Designing a minibinder against an archaeal pyridoxamine 5'-phosphate oxidase N-terminal domain-containing protein

The binder covers a surface of helices, strands and loops, where aromatic and aliphatic side chains lie among lysines and arginines. This surface belongs to the target, a pyridoxamine 5'-phosphate oxidase N-terminal domain-containing protein from Archaea. The binder has 63 residues and three helices. All structures and outcomes here come from computation, and none is measured.

Target sequence: MIHSRLPSEVEEVLEGAMVAVLTAVNQRGEAVSHPMLPLYDREKGLLYFTSSILFSKKLNHIKRNPRVSVLISNRDYIRSRSYHVVQVKGEARVLDQDLSSGWQWLLPLWRKKEPYIDAFLKRRFALPLFWERAVIEVQPRKVAVWRGGDLDSEPELHVLGEKL

Starting binder: SDAELIAYANALGRQLFLEIARMIEAGASDEEVSRRFRDVVEEVRASFDDPDDARRVLDMVTG

Computed backbone of the complex, before any changes:
């Protein structure tokens, strides 16, 4: 099995992050950024998001160009013992074969971060297009870490899935 | 700026999510929930001169 793991402190930031800025590239080559709730599966080493299709252009951008960047930087929105700025560069794919139910397997991770989701689920049929959701699956490839958020320092670099 | 737009949308999304959740827990009807969502959509559209900025905010608010 050829893979590397991120340091435990970095994975704690990914698990504890309440917001991440996901950046995709549009058809004109321009960066377009969205704040999203990251859902990190530590066992798989994969980073997930769900996205409503209602107002989204980003899902089509990702289908055309799978290279994405994910930035976790806001200290106030990170529930972890240590604060680090983390940039994940990777490849994303859109899982949209079942918009009504295909995201539901992420609910244990989602509910852990936002328990109020259960109230929303009681009335999902009042908000039908809110609950037509795709999954964005990000395979991390390069992870930059600024320990303590010291952006003037050289980041710690982790290359994943290419060599150990 | 993009940073200001992102910060605005993140705060609004969190506020709206909690508000709707509390309405549901208090027994609000499907129509009341749907109407509140539509009202926020109109408020956001009215807040921006560029319709694409409004769309981007709504994309962020809905997740």
């Amino acid at each position: 099995m050829i893979h590397s793991r991120l340091p435990s402190e970095v994975e704690e930031v990914l698990e504890g992050a309440m917001v991440a800025v996901l950046t995709a590239v549009n058809q004109r080559g321009e960066a377009v950024s969205h704040p999203m709730l990251p859902l990190y599966d530590r066992e798989k080493g994969l980073l997930y998001f769900t996205s409503s299709i209602l107002f989204s252009k980003k899902l089509n951008h990702i289908k055309r160009n799978p290279r994405v960047s994910v930035l976790i930087s806001n200290r106030d929105y990170i529930r972890s013992r240590s604060y680090h700025v983390v940039q994940v560069k990777g490849e994303a794919r859109v899982l949209d074969q079942d918009l009504s139910s295909g995201w539901q397997w992420l609910l244990p991770l989602w509910r852990k971060k936002e328990p109020y989701i259960d109230a929303f689920l009681k009335r999902r049929f009042a908000l039908p297009l809110f609950w037509e959701r795709a999954v964005i699956e990000v395979q991390p490839r390069k992870v930059a870490v600024w320990r303590g958020g010291d952006l003037d320092s050289e980041p710690e670099l982790h290359v994943l899935g290419e060599k150990l | 700026s993009d940073a200001e737009l992102i910060a605005y949308a993140n705060a609004l999304g969190r506020q709206l999510f909690l508000e709707i959740a509390r309405m549901i827990e208090a027994g609000a009807s499907d129509e009341e929930v749907s109407r509140r969502f539509r009202d926020v959509v109109e408020e956001v559209r009215a807040s921006f001169d560029d319709p694409d900025d409004a769309r981007r905010v709504l994309d962020m608010v809905t997740g």

Each variant is made from, and compared with, the incumbent, meaning the best design so far.

1. What do F17→L in helix 1 and L58→M in helix 3 do together? Result: The variant is far inferior by the score. Binder F17 lies against target E114, Y116, I117 and F120, whereas the smaller leucine reaches only F120. Position 58 still meets target F55, but binder D59 loses its hydrogen bond to target H34. Neither mutation can be blamed alone.

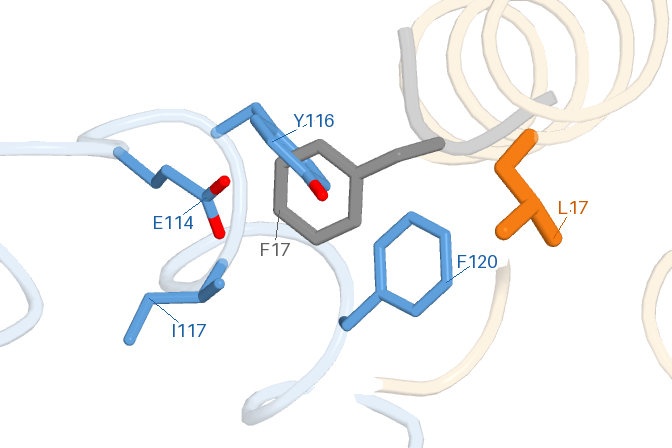
F17→L near target E114, Y116, I117 and F120, with the old side chain gray, the new one orange and target residues blue. Throughout, dashed lines are the polar contacts of just the one model drawn; a bond that most other predictions lack is treated as absent in the text.

2. How does S34→V in helix 2 fare with D59→N in helix 3? Result: The pair is predicted to weaken binding greatly. No reliable bound arrangement emerges. Valine lacks the hydroxyl that bonds to the backbone of target A126, and asparagine lacks the charge that pairs with target K58, so either loss could matter.

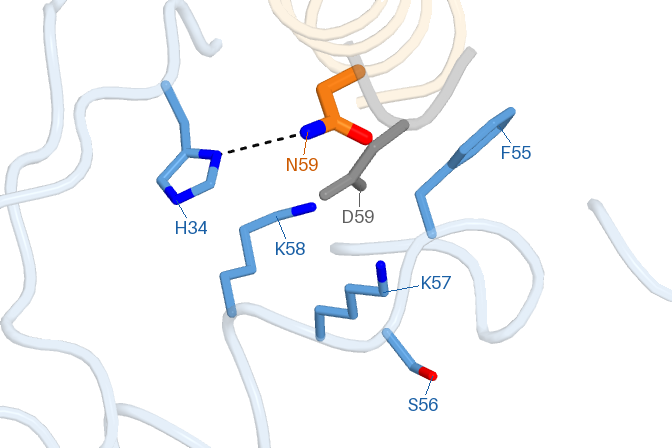
D59→N beside target H34, F55, S56, K57 and K58.

3. What follows from E25→L in helix 1 with L58→Q? Result: The modelled interaction gets much weaker, and the binder's placement is uncertain. In the incumbent, E25 rests on target Y116 and L58 on target F55. A polar amide may suit that phenyl ring poorly, though its effect is not isolated.

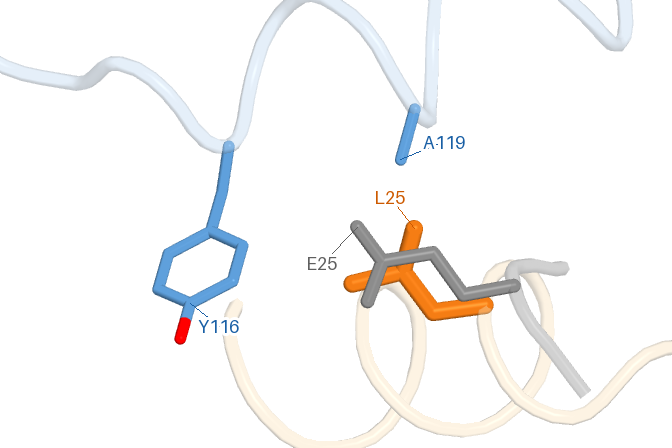
E25→L beside target Y116 and A119.

4. What about A21→W in helix 1 and A28→W in the following loop? Result: They are predicted to be highly deleterious. Binder A21 sits against target Y116 and F120, and the backbone of binder A28 bonds to target R123. Tryptophan may crowd either site, but there is no dependable structure to check.

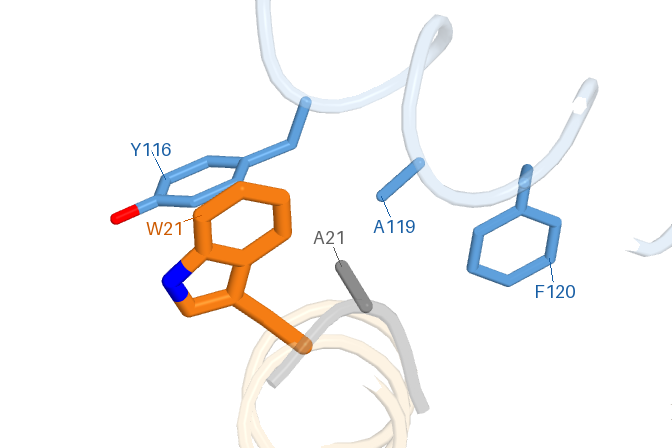
A21→W overlaid on the incumbent's pose, with target Y116, A119 and F120.

5. How do F17→T and L58→Y compare with the incumbent? Result: The variant is far inferior by the score and cannot be placed with confidence. Threonine offers less surface to target Y116 and F120, while tyrosine adds bulk beside target F55. Their effects cannot be separated.

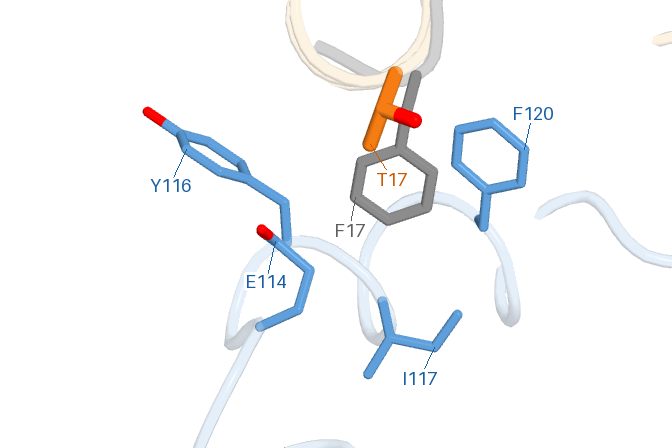
F17→T overlaid on the incumbent's pose, with target E114, Y116, I117 and F120.

6. What happens with A21→L and, in helix 2, V33→L? Result: The pair is predicted to be beneficial, and this variant becomes the incumbent. Position 33 trades contact with target L127 for R123 and A126, and binder F37 gains target F130. Binder L21 only grazes target A119 and F120, and helix 1 loses some other contacts. Leucine's longer reach at 33 may help, but the credit belongs to the pair.

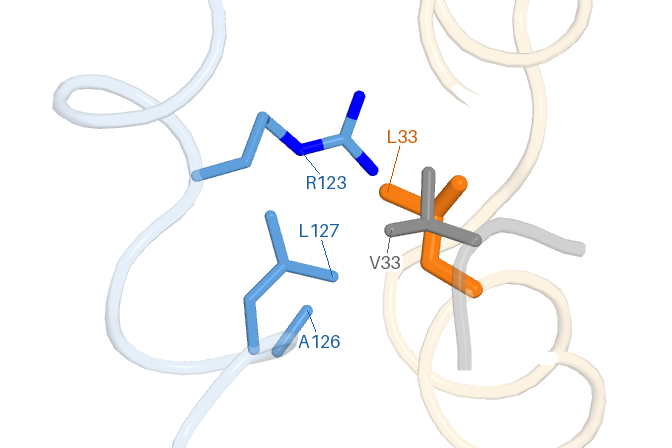
V33→L among target R123, A126 and L127.

7. What does L58→I do alone? Result: It is predicted to weaken binding sharply, leaving no trustworthy model of the complex. Isoleucine is as hydrophobic as leucine but branches nearer the backbone. This suggests that shape matters here, either for fitting target F55 or for maintaining helix 3.

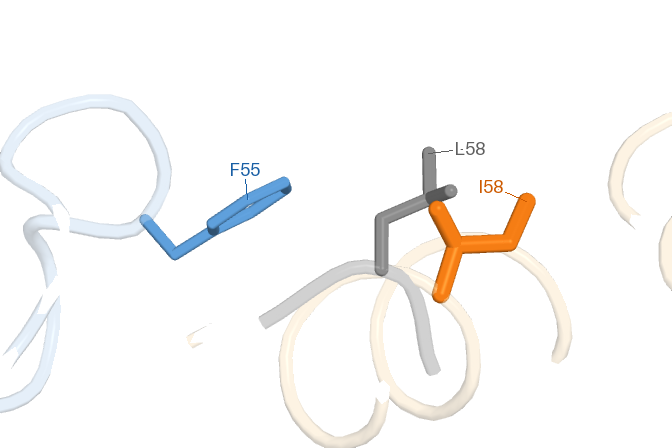
L58→I next to target F55.

8. How does I6→A in helix 1 fare with R55→D in helix 3? Result: The modelled interaction gets much weaker. Alanine loses isoleucine's contact with target P35. Binder R55 lies along target F55 and K57 and donates a hydrogen bond to the F55 backbone, whereas aspartate, which is not a donor, merely brushes that residue.

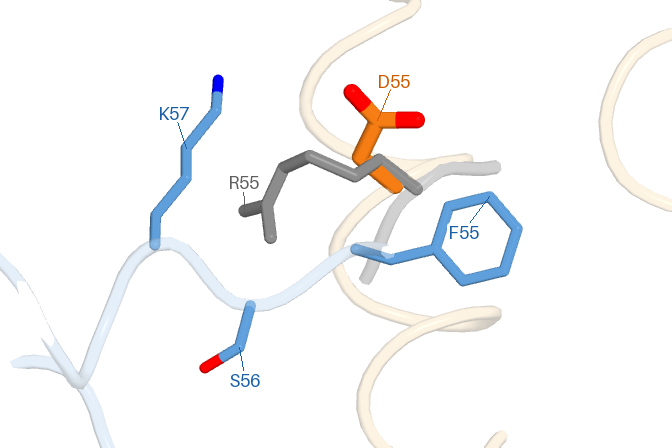
R55→D beside target F55, S56 and K57.

9. What does I6→M do alone? Result: It is predicted to be strongly deleterious, and the binder has no settled position. Branched isoleucine may fit the ring of target P35 better than a longer, more flexible methionine.

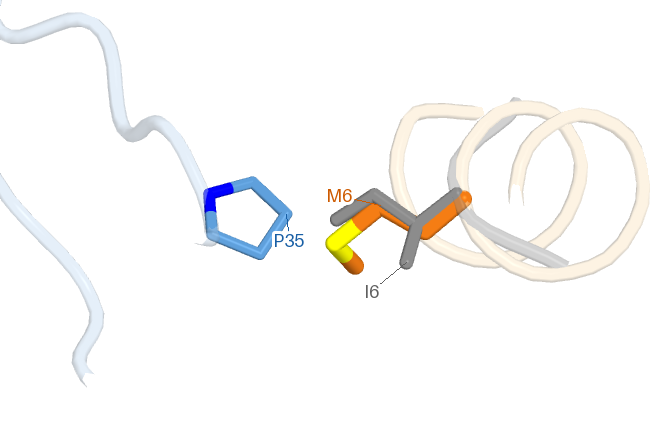
I6→M overlaid on the incumbent's pose, with target P35.

10. What comes of L21→M with L58→Q? Result: The variant is far inferior by the score, with no reliable docking. The incumbent's L21 makes only light contact with target A119 and F120. Given variant 7, losing leucine beside target F55 is the likelier cause, though this remains an inference.

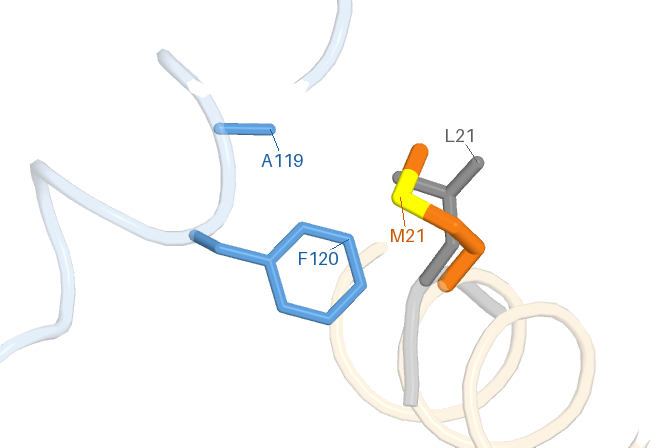
L21→M overlaid on the incumbent's pose, with target A119 and F120.

11. What is the effect of R55→E? Result: The modelled interaction gets weaker. The mutation removes a positive charge close to target K57, yet glutamate forms no salt bridge there. It scarcely reaches target F55 and loses the backbone hydrogen bond, which apparently outweighs any relief from repulsion.

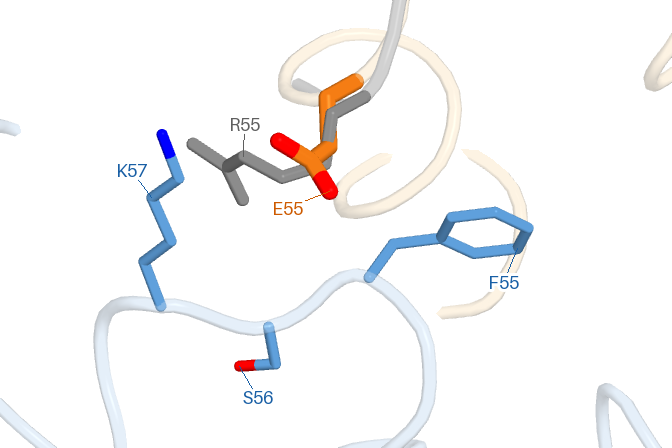
R55→E beside target F55, S56 and K57.

12. What is the effect of F17→K? Result: It is predicted to strengthen binding and is carried forward. Phenylalanine touches target Y116 and F120 in the incumbent, while lysine keeps only Y116. The contacts do not explain the gain, but they show that this design needs no aromatic ring at 17.

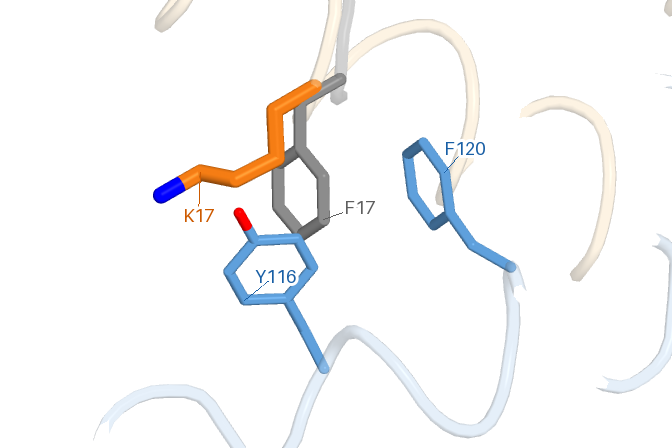
F17→K beside target Y116 and F120.

13. How does I20→L in helix 1 fare with R55→N? Result: The pair is predicted to be neutral, so the incumbent stays. Position 20 still meets target F120. Asparagine gives up contact with target K57 but keeps both the packing and the backbone hydrogen bond at target F55, which may be why it is tolerated.

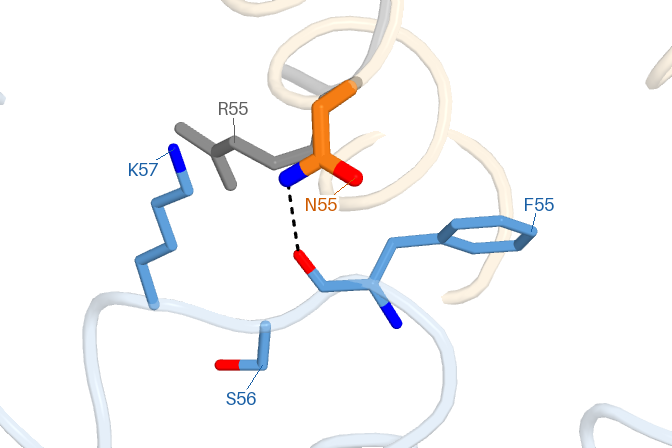
R55→N beside target F55, S56 and K57.

14. What do D2→Q and N10→M, both in helix 1, do together? Result: The variant is superior by the score and becomes the incumbent. Neither original residue touches the target consistently. Glutamine now hydrogen-bonds to the backbone of target A31 and S33, on a strand, while methionine settles against target V19, P35 and Y77. Extending the interface probably helps, though each mutation's share is unknown.

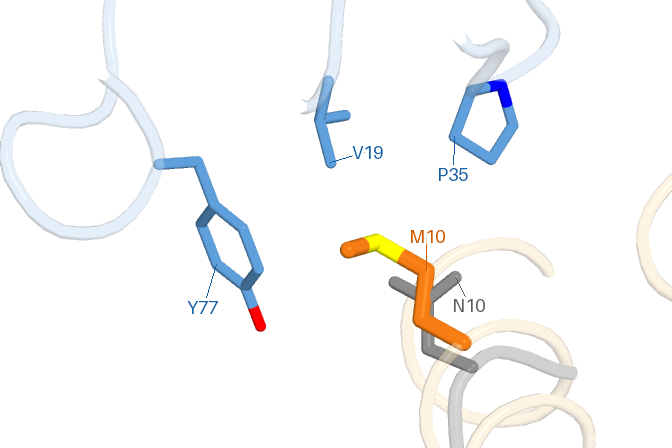
N10→M among target V19, P35 and Y77.

15. What about D52→P and R56→K, both in helix 3? Result: They are predicted to weaken binding greatly, and no convincing complex forms. In the incumbent, D52 makes a salt bridge with target K57, and R56 bonds to the backbone of target S33. Proline removes the charge and may disturb the helix, while lysine may not reproduce arginine's bond.

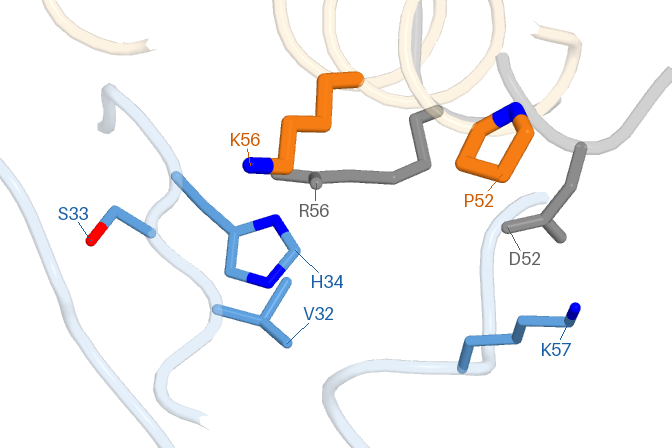
R56→K and D52→P with target V32, S33, H34 and K57.

16. What does R55→M do alone? Result: It is predicted to be highly deleterious. Methionine still lies against target F55 and K57 but cannot donate the hydrogen bond to the target backbone. Binder K17 also loses a hydrogen bond it makes to target Y116 in the incumbent. With variants 8, 11 and 13, this suggests that position 55 needs a donor more than a charge.

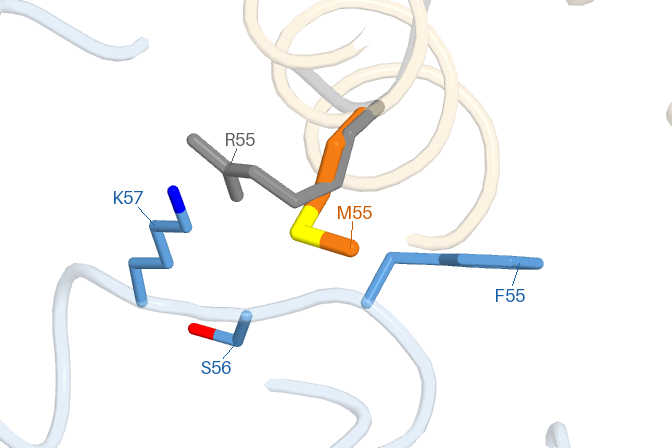
R55→M beside target F55, S56 and K57.

17. What happens with K17→I and L21→F? Result: The variant is inferior by the score. Isoleucine keeps contact with target Y116 and F120 but loses lysine's hydrogen bond to Y116. Phenylalanine adds target A119 to the same two rings, while contacts elsewhere shift, with binder I24 leaving target R123. The added hydrophobic surface may not repay these losses.

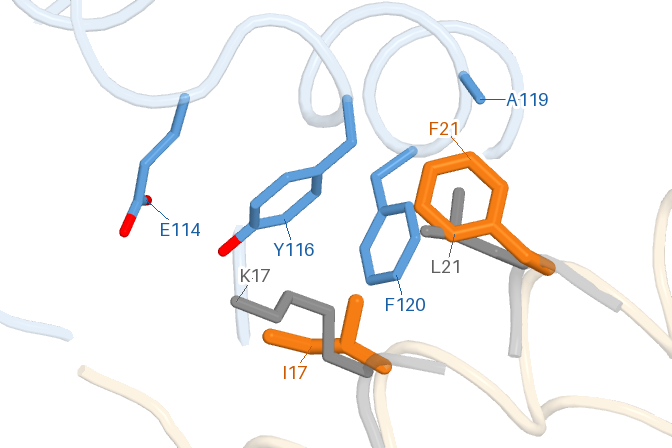
L21→F and K17→I with target E114, Y116, A119 and F120.

The best design is variant 14, which is far superior to the start by the score and has a confidently predicted interface. It carries D2→Q, N10→M, F17→K, A21→L and V33→L.

Final binder: SQAELIAYAMALGRQLKLEILRMIEAGASDEELSRRFRDVVEEVRASFDDPDDARRVLDMVTG

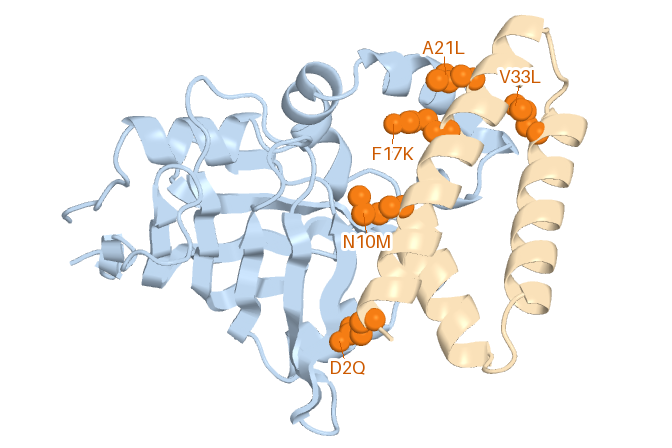
The final complex, with the target pale blue, the binder pale orange and side chains that differ from the start as orange spheres.

The predictions favor a binder that holds target F55 through both its ring and its backbone. That means leucine at binder position 58 and a hydrogen-bond donor at 55, where arginine serves and asparagine is tolerated alongside I20→L. Binder D52 and D59 pair with target K57 and K58, although neither is tested alone.

Along the target's strand and P35, the predictions favor isoleucine at binder position 6, with glutamine at 2 and methionine at 10 as a pair. Across the target surface from Y116 to A126, they favor lysine at binder position 17 and leucines at 21 and 33, again as a pair.

On these predictions, avoid replacing binder L58 or I6, or putting an acidic or purely hydrophobic side chain at 55. Paired mutations also argue, less directly, against tryptophans at 21 and 28 and against removing the polar contacts of binder K17, S34, D52, R56 and D59.